Scientist: The target is a DUF2187 domain-containing protein: MENEQLFEVGETYEFHSDLFESPVKGKIEKIYENSVMIRVTKCATDETETADNLQWQLIVRKSNALIENN

The starting design is an 86-residue minibinder: SIEEIIEAFAEKFKNSDDALEALKEMLKKLLKIGVTSTSELINYLDDFLVKLHEKNSKLRRQIIELLDIINNPEKFEKFIKEVAGQ

A model of the two together, with the target as the first chain:
Amino acid sequence: MENEQLFEVGETYEFHSDLFESPVKGKIEKIYENSVMIRVTKCATDETETADNLQWQLIVRKSNALIENN
Amino acid sequence: SIEEIIEAFAEKFKNSDDALEALKEMLKKLLKIGVTSTSELINYLDDFLVKLHEKNSKLRRQIIELLDIINNPEKFEKFIKEVAGQ
Repeated sequence: MENEQLFEVGETYEFHSDLFESPVKGKIEKIYENSVMIRVTKCATDETETADNLQWQLIVRKSNALIENN
Repeated sequence: SIEEIIEAFAEKFKNSDDALEALKEMLKKLLKIGVTSTSELINYLDDFLVKLHEKNSKLRRQIIELLDIINNPEKFEKFIKEVAGQ
């Protein structure tokens, strides 16, 4: 098992991404082998231009999910 | 290591406009060094595309399309055959 977190399409999770300074929240749209595609639903207010340039879509690693009790 | 090769290829294509070419080159390299298991190829190519996206975010839509291909067994088999049989 590569990642303890099970992801579900339509659910929202928080992720770190190298494209952002602060963590982002994103709704899962697709699940791949090592990554997910998310629709960014919340990011730091000073990073909305970054999100807009990505058209609020981002590919992130499953391992970059910020899991509360881990 | 394979991880170092993947990182080097992501860096090589960081300014490319063509994610499909980058993916084909990565696949050819993996096959050349002996990675022939479909599950291992999917794992390494997924990792490559994630790294490429991080270095070259303008390729986002192309990378999403390619991730859809490699994660569909029928489409990925066709893709491998086209690349390996060229």

How does it sit?

Colleague: All structures and outcomes here are computed, not measured. On binder helix 3, D46 hydrogen-bonds to target E33, N34 and S35, while D47 and E54 form salt bridges with target R61. On helix 4, I63, I64 and L67 cover target I59, R60 hydrogen-bonds to target L54, Q55 and Q57, and D68 engages target K30 and Y32.

Scientist: Is D46N/R60K/D68I in the binder neutral as far as binding goes?

Colleague: No, it's predicted to be very detrimental. The candidate has no reliable pose, but it removes two interface carboxylates and arginine's branched hydrogen-bonding group, plausibly weakening several polar anchors.

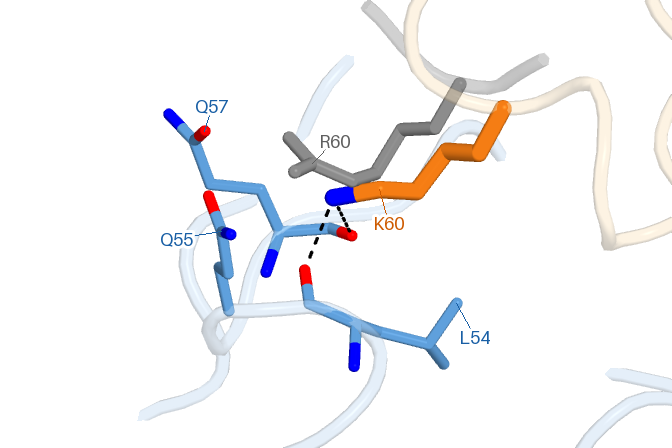
R60K near target L54, Q55 and Q57, with the old side chain gray, the new one orange and target residues blue. The close-ups each come from a single predicted structure, whose polar contacts are dashed; the text follows the consensus of the predictions, so the two can differ.

Scientist: Tell me plainly whether E54D/D68V helps or harms.

Colleague: It harms predicted binding badly, and the placement is uncertain. Valine cannot keep the salt bridge to target K30, and the shorter aspartate may not reach target R61.

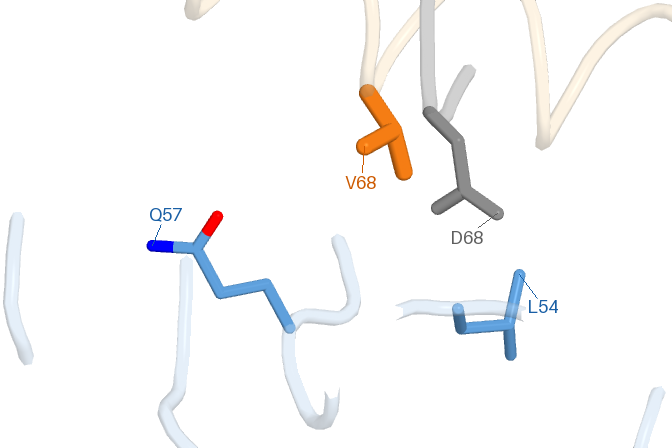
D68V, with the old binder laid onto the new pose, and target L54 and Q57.

Scientist: Tighter or looser after D46E?

Colleague: Tighter, as modelled. E46 keeps aspartate's contacts and adds a hydrogen bond to the backbone of target S35, although binder N43 loses a backbone bond to target N34. The extra methylene probably helps the carboxylate reach the backbone amides around this loop. This becomes the best design so far.

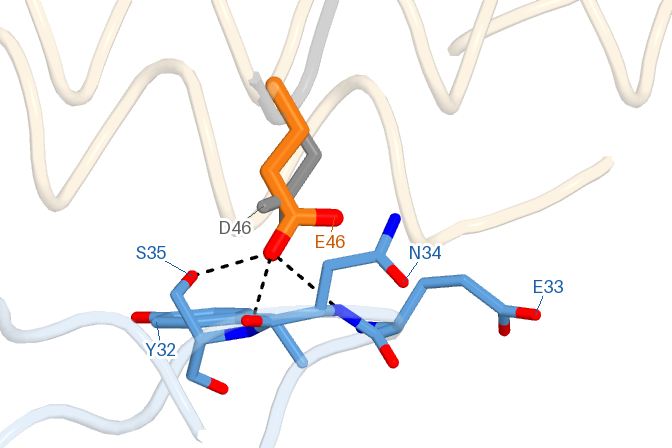
D46E with target Y32, E33, N34 and S35.

Scientist: Is E46D/I64L/L67I neutral?

Colleague: No, it's predicted to be detrimental, with no dependable pose. It undoes the favorable glutamate and reshapes two side chains over target I59, whose share of the loss is unclear.

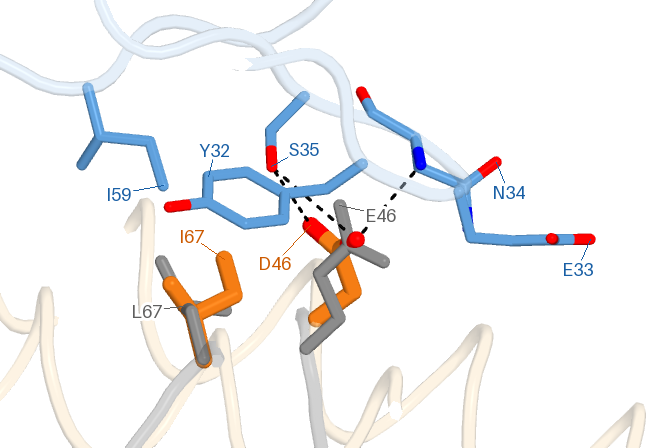
E46D and L67I with target Y32, E33, N34, S35 and I59.

Scientist: Does V50M/I63M/D68W help or harm?

Colleague: It's expected to harm binding greatly. The pose is unresolved, but tryptophan cannot form a salt bridge with target K30, and the longer methionines may fit poorly against target R61 and I59.

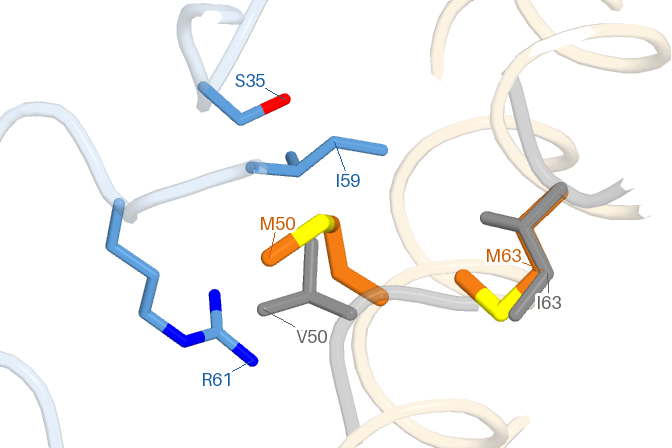
V50M and I63M with target S35, I59 and R61.

Scientist: Tighter or looser after H53Y/R61L?

Colleague: Neither, really, in the prediction, so neither change is kept. On helix 3, Y53 adds target L19 to histidine's contacts with target L58 and I59. However, the binder's own R61 gives up its hydrogen bond to target Q55, and binder R60 loses its hydrogen bonds, perhaps cancelling the gain.

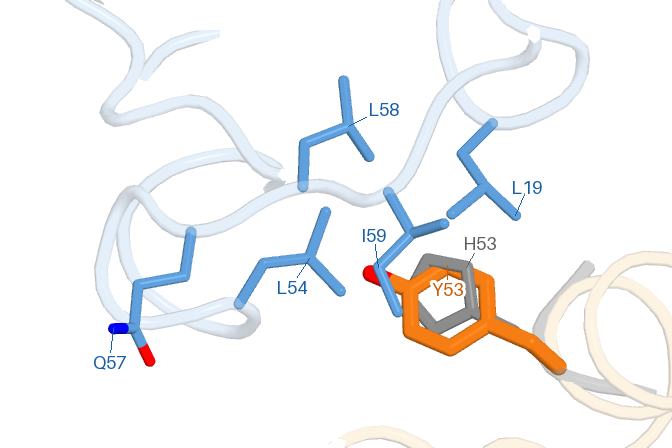
H53Y with target L19, L58 and I59.

Scientist: Is E54A/S57M neutral?

Colleague: No, computed binding is weaker. A54 trades an unfavorable approach to negatively charged target D18 for contact with target L19, and M57 rests against target L54, which serine only grazed. Those look favorable, so they don't explain the result. Binder D47 does lose its salt bridge to target R61.

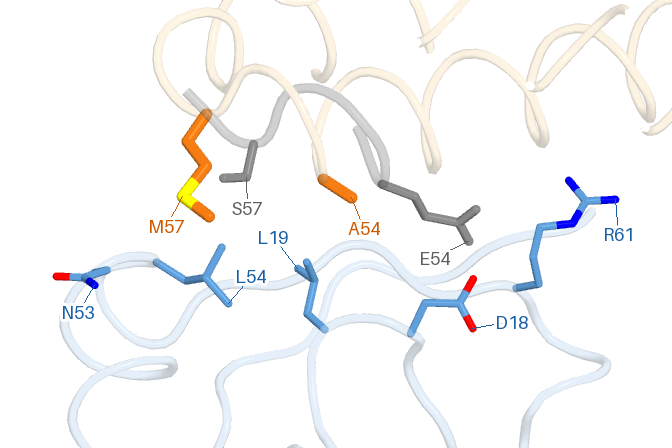
E54A and S57M with target D18, L19, L54 and R61.

Scientist: Does R60F/I63D/D68M help or harm?

Colleague: It harms predicted binding severely, leaving no trustworthy pose. Likely costs are a charge placed against hydrophobic target I59 and the removal of polar links from binder R60 and D68.

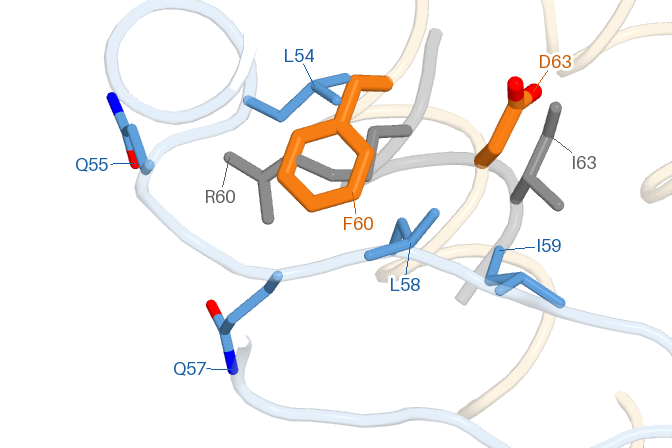
R60F and I63D with target L54, Q55, Q57 and I59.

Scientist: Tighter or looser after E54F/I64V?

Colleague: Tighter, by prediction, and both changes carry forward. F54 removes the like-charge pairing with target D18 and lies against target D18, L19 and L58. The smaller V64 keeps target M37 but leaves I59. Covering the leucines may drive the gain, though nothing isolates it. Binder D47 loses its salt bridge here too, so that loss can be tolerated.

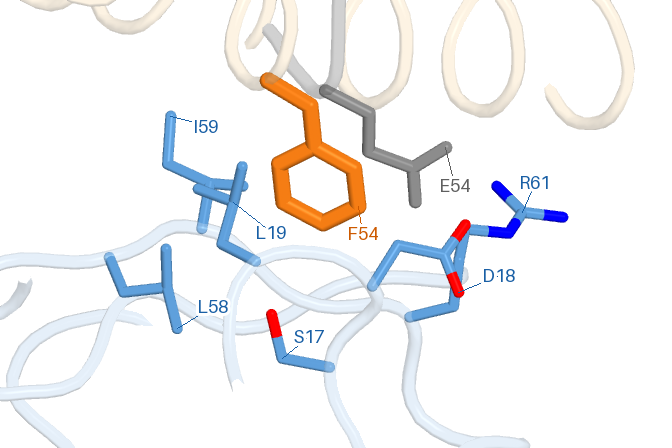
E54F with target D18, L19, L58 and R61.

Scientist: Is R60H/D68S neutral?

Colleague: No, it's modelled as strongly detrimental, without a settled pose. Histidine probably falls short of target L54 and Q55, and serine has no charge to offer target K30.

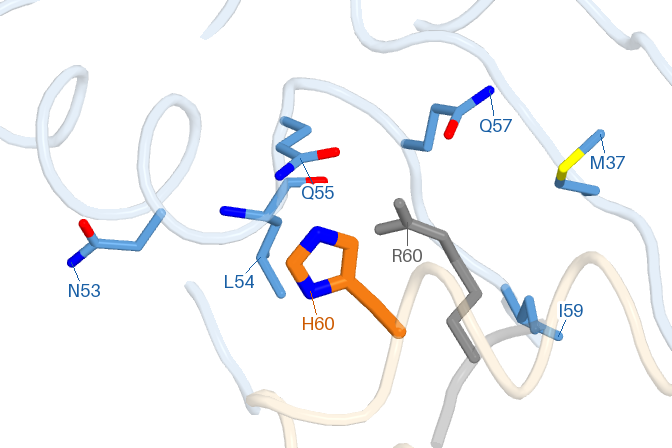
R60H with target L54, Q55 and Q57.

Scientist: Plainly, does D47G/F54A/V64Y help or harm?

Colleague: It harms predicted binding greatly. Of phenylalanine's target contacts, A54 keeps only L19. Y64 reaches target I59, but binder H53 loses that contact and R60 loses target L54 and Q57, suggesting crowding. G47 only brushes target R61, as aspartate did, but may destabilize helix 3.

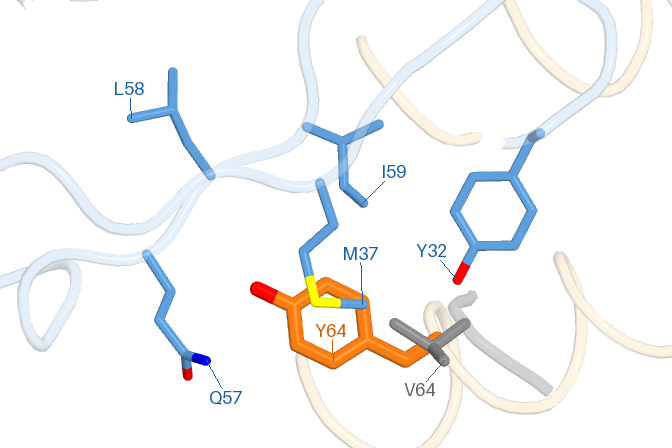
V64Y with target M37, Q57 and I59.

Scientist: Tighter or looser after I42T/D68E?

Colleague: Much looser, as computed. E68 still pairs with target K30, but T42 drops isoleucine's contact with target E33. Binder E46 also loses its bond to that residue's backbone, and V64 leaves target M37. The longer acid may shift the binder, though either change could be responsible.

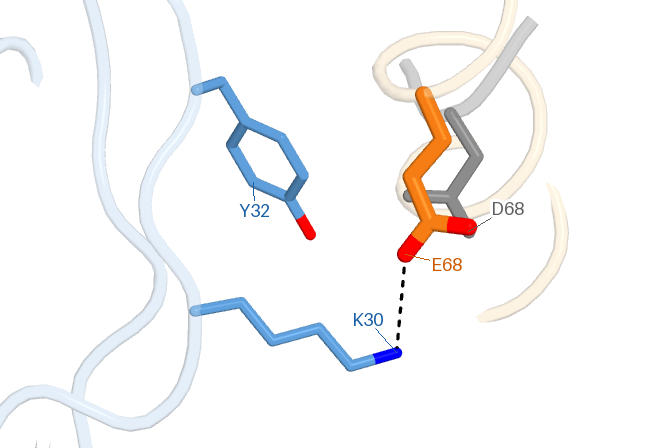
D68E with target K30 and Y32.

Scientist: Is K51T/F54E/S57P neutral?

Colleague: No, it's predicted to be beneficial and becomes the best design so far. T51 hydrogen-bonds to target R61, where lysine made no lasting contact, and binder E54 and D47 both form salt bridges with that arginine. P57 sits against target L19 and L54, early in helix 4, where proline is more easily tolerated. Together these may outweigh losing the aromatic ring and returning an acid beside target D18.

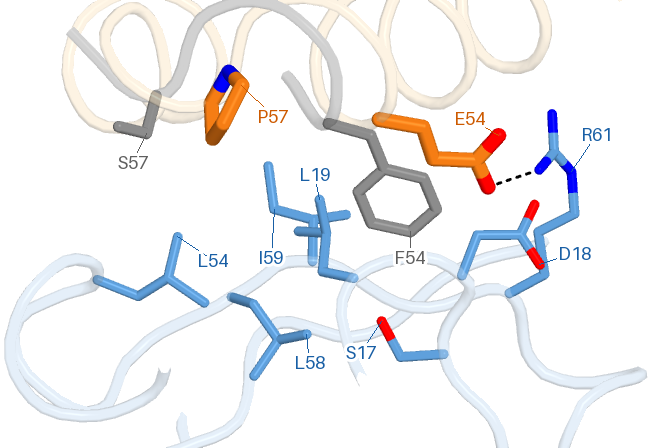
F54E and S57P with target D18, L19, L54 and R61.

Scientist: Does D17E/H53Y help or harm?

Colleague: It's expected to harm binding badly. Binder position 17 lies in a loop with no lasting target contact either way. Y53 adds a hydrogen bond to the backbone of target I59, but binder P57 leaves target L54, and R60 loses bonds to target Q55 and Q57. Both tyrosine candidates disturb R60, although the contacts don't clearly explain why this one suffers so much more.

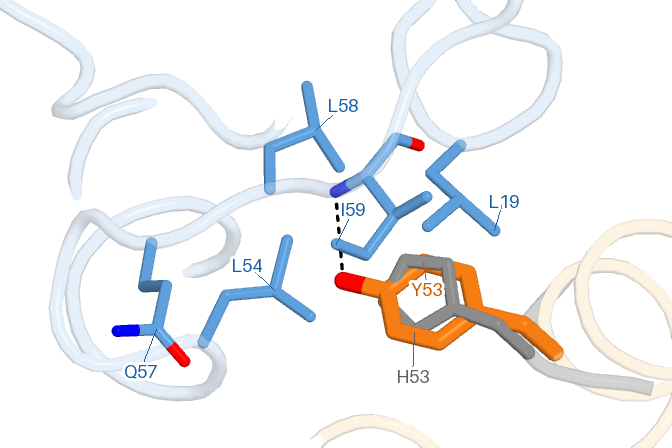
H53Y with target L54, Q57, L58 and I59.

Scientist: Tighter or looser after T51W/H53W/L67W?

Colleague: Far looser, by prediction. No convincing pose emerges, but three bulky rings probably overfill the space against target R61, I59 and Y32, and threonine's hydrogen-bonding hydroxyl is gone.

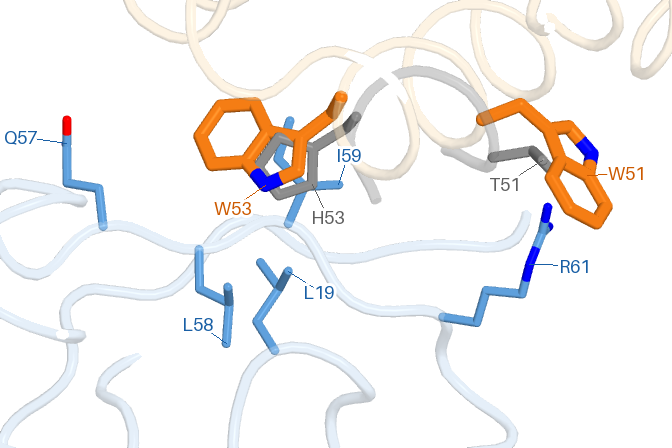
H53W and T51W with target L19, L58, I59 and R61.

Scientist: Is I42Q/R60I neutral?

Colleague: No, it's modelled as beneficial, and both changes stay. I60 replaces arginine's hydrogen bonds with nonpolar contact on target Q57 and L58. Q42 just grazes target E33, where isoleucine had no stable contact. Binder H53 and D47 gain backbone hydrogen bonds with target I59 and R61 respectively, while P57 leaves target L54. The binder may be settling closer against the strand.

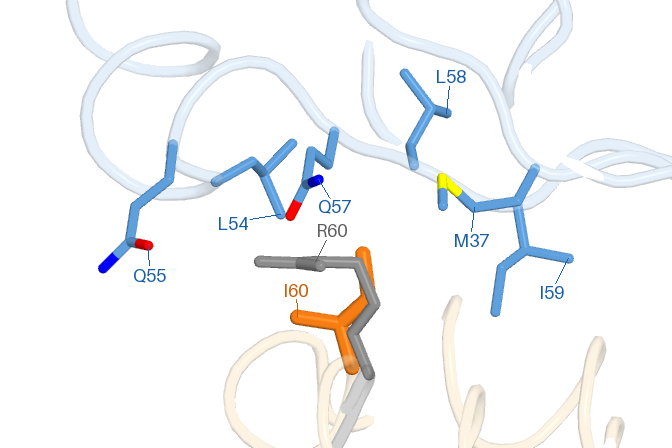
R60I with target Q55, Q57, L58 and I59.

Scientist: Which design is best overall?

Colleague: The one carrying I42Q/D46E/K51T/S57P/R60I/I64V, with a confidently modelled interface and far better predicted binding than the start: SIEEIIEAFAEKFKNSDDALEALKEMLKKLLKIGVTSTSELQNYLEDFLVTLHEKNPKLIRQIVELLDIINNPEKFEKFIKEVAGQ

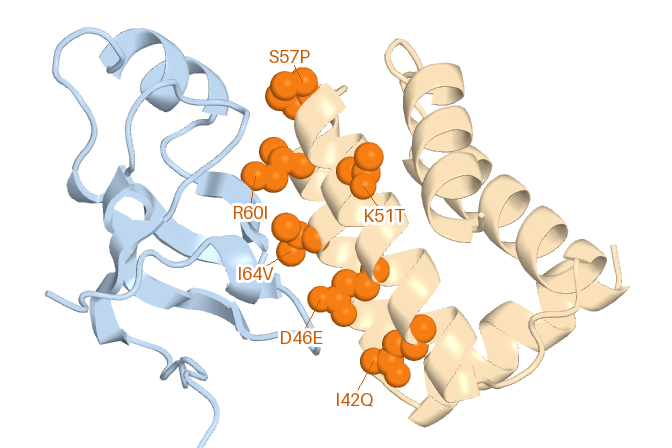
The final complex, with the target pale blue, the binder pale orange and side chains that differ from the start as orange spheres.

Scientist: What does this target want from a binder?

Colleague: The predictions favor a compact hydrophobic center with polar anchors around it. Binder V50, H53, I63, V64 and L67 surround target I59, and I60 covers target Q57 and L58, so position 60 needn't be charged.

Glutamate at binder 46, bonding to target E33 through S35, is the only gain traced to a single change. Target R61 suits the binder's acids at 47 and 54 and the small hydroxyl at 51, although phenylalanine at 54 also appears in an improved candidate. Target K30 and Y32 suit aspartate at binder 68: every candidate replacing it fares far worse, even with glutamate, though always alongside other changes.

With that same caveat, the predictions argue against larger aromatics at binder 53, 64 and 67, a charge at 63, and glycine within helix 3.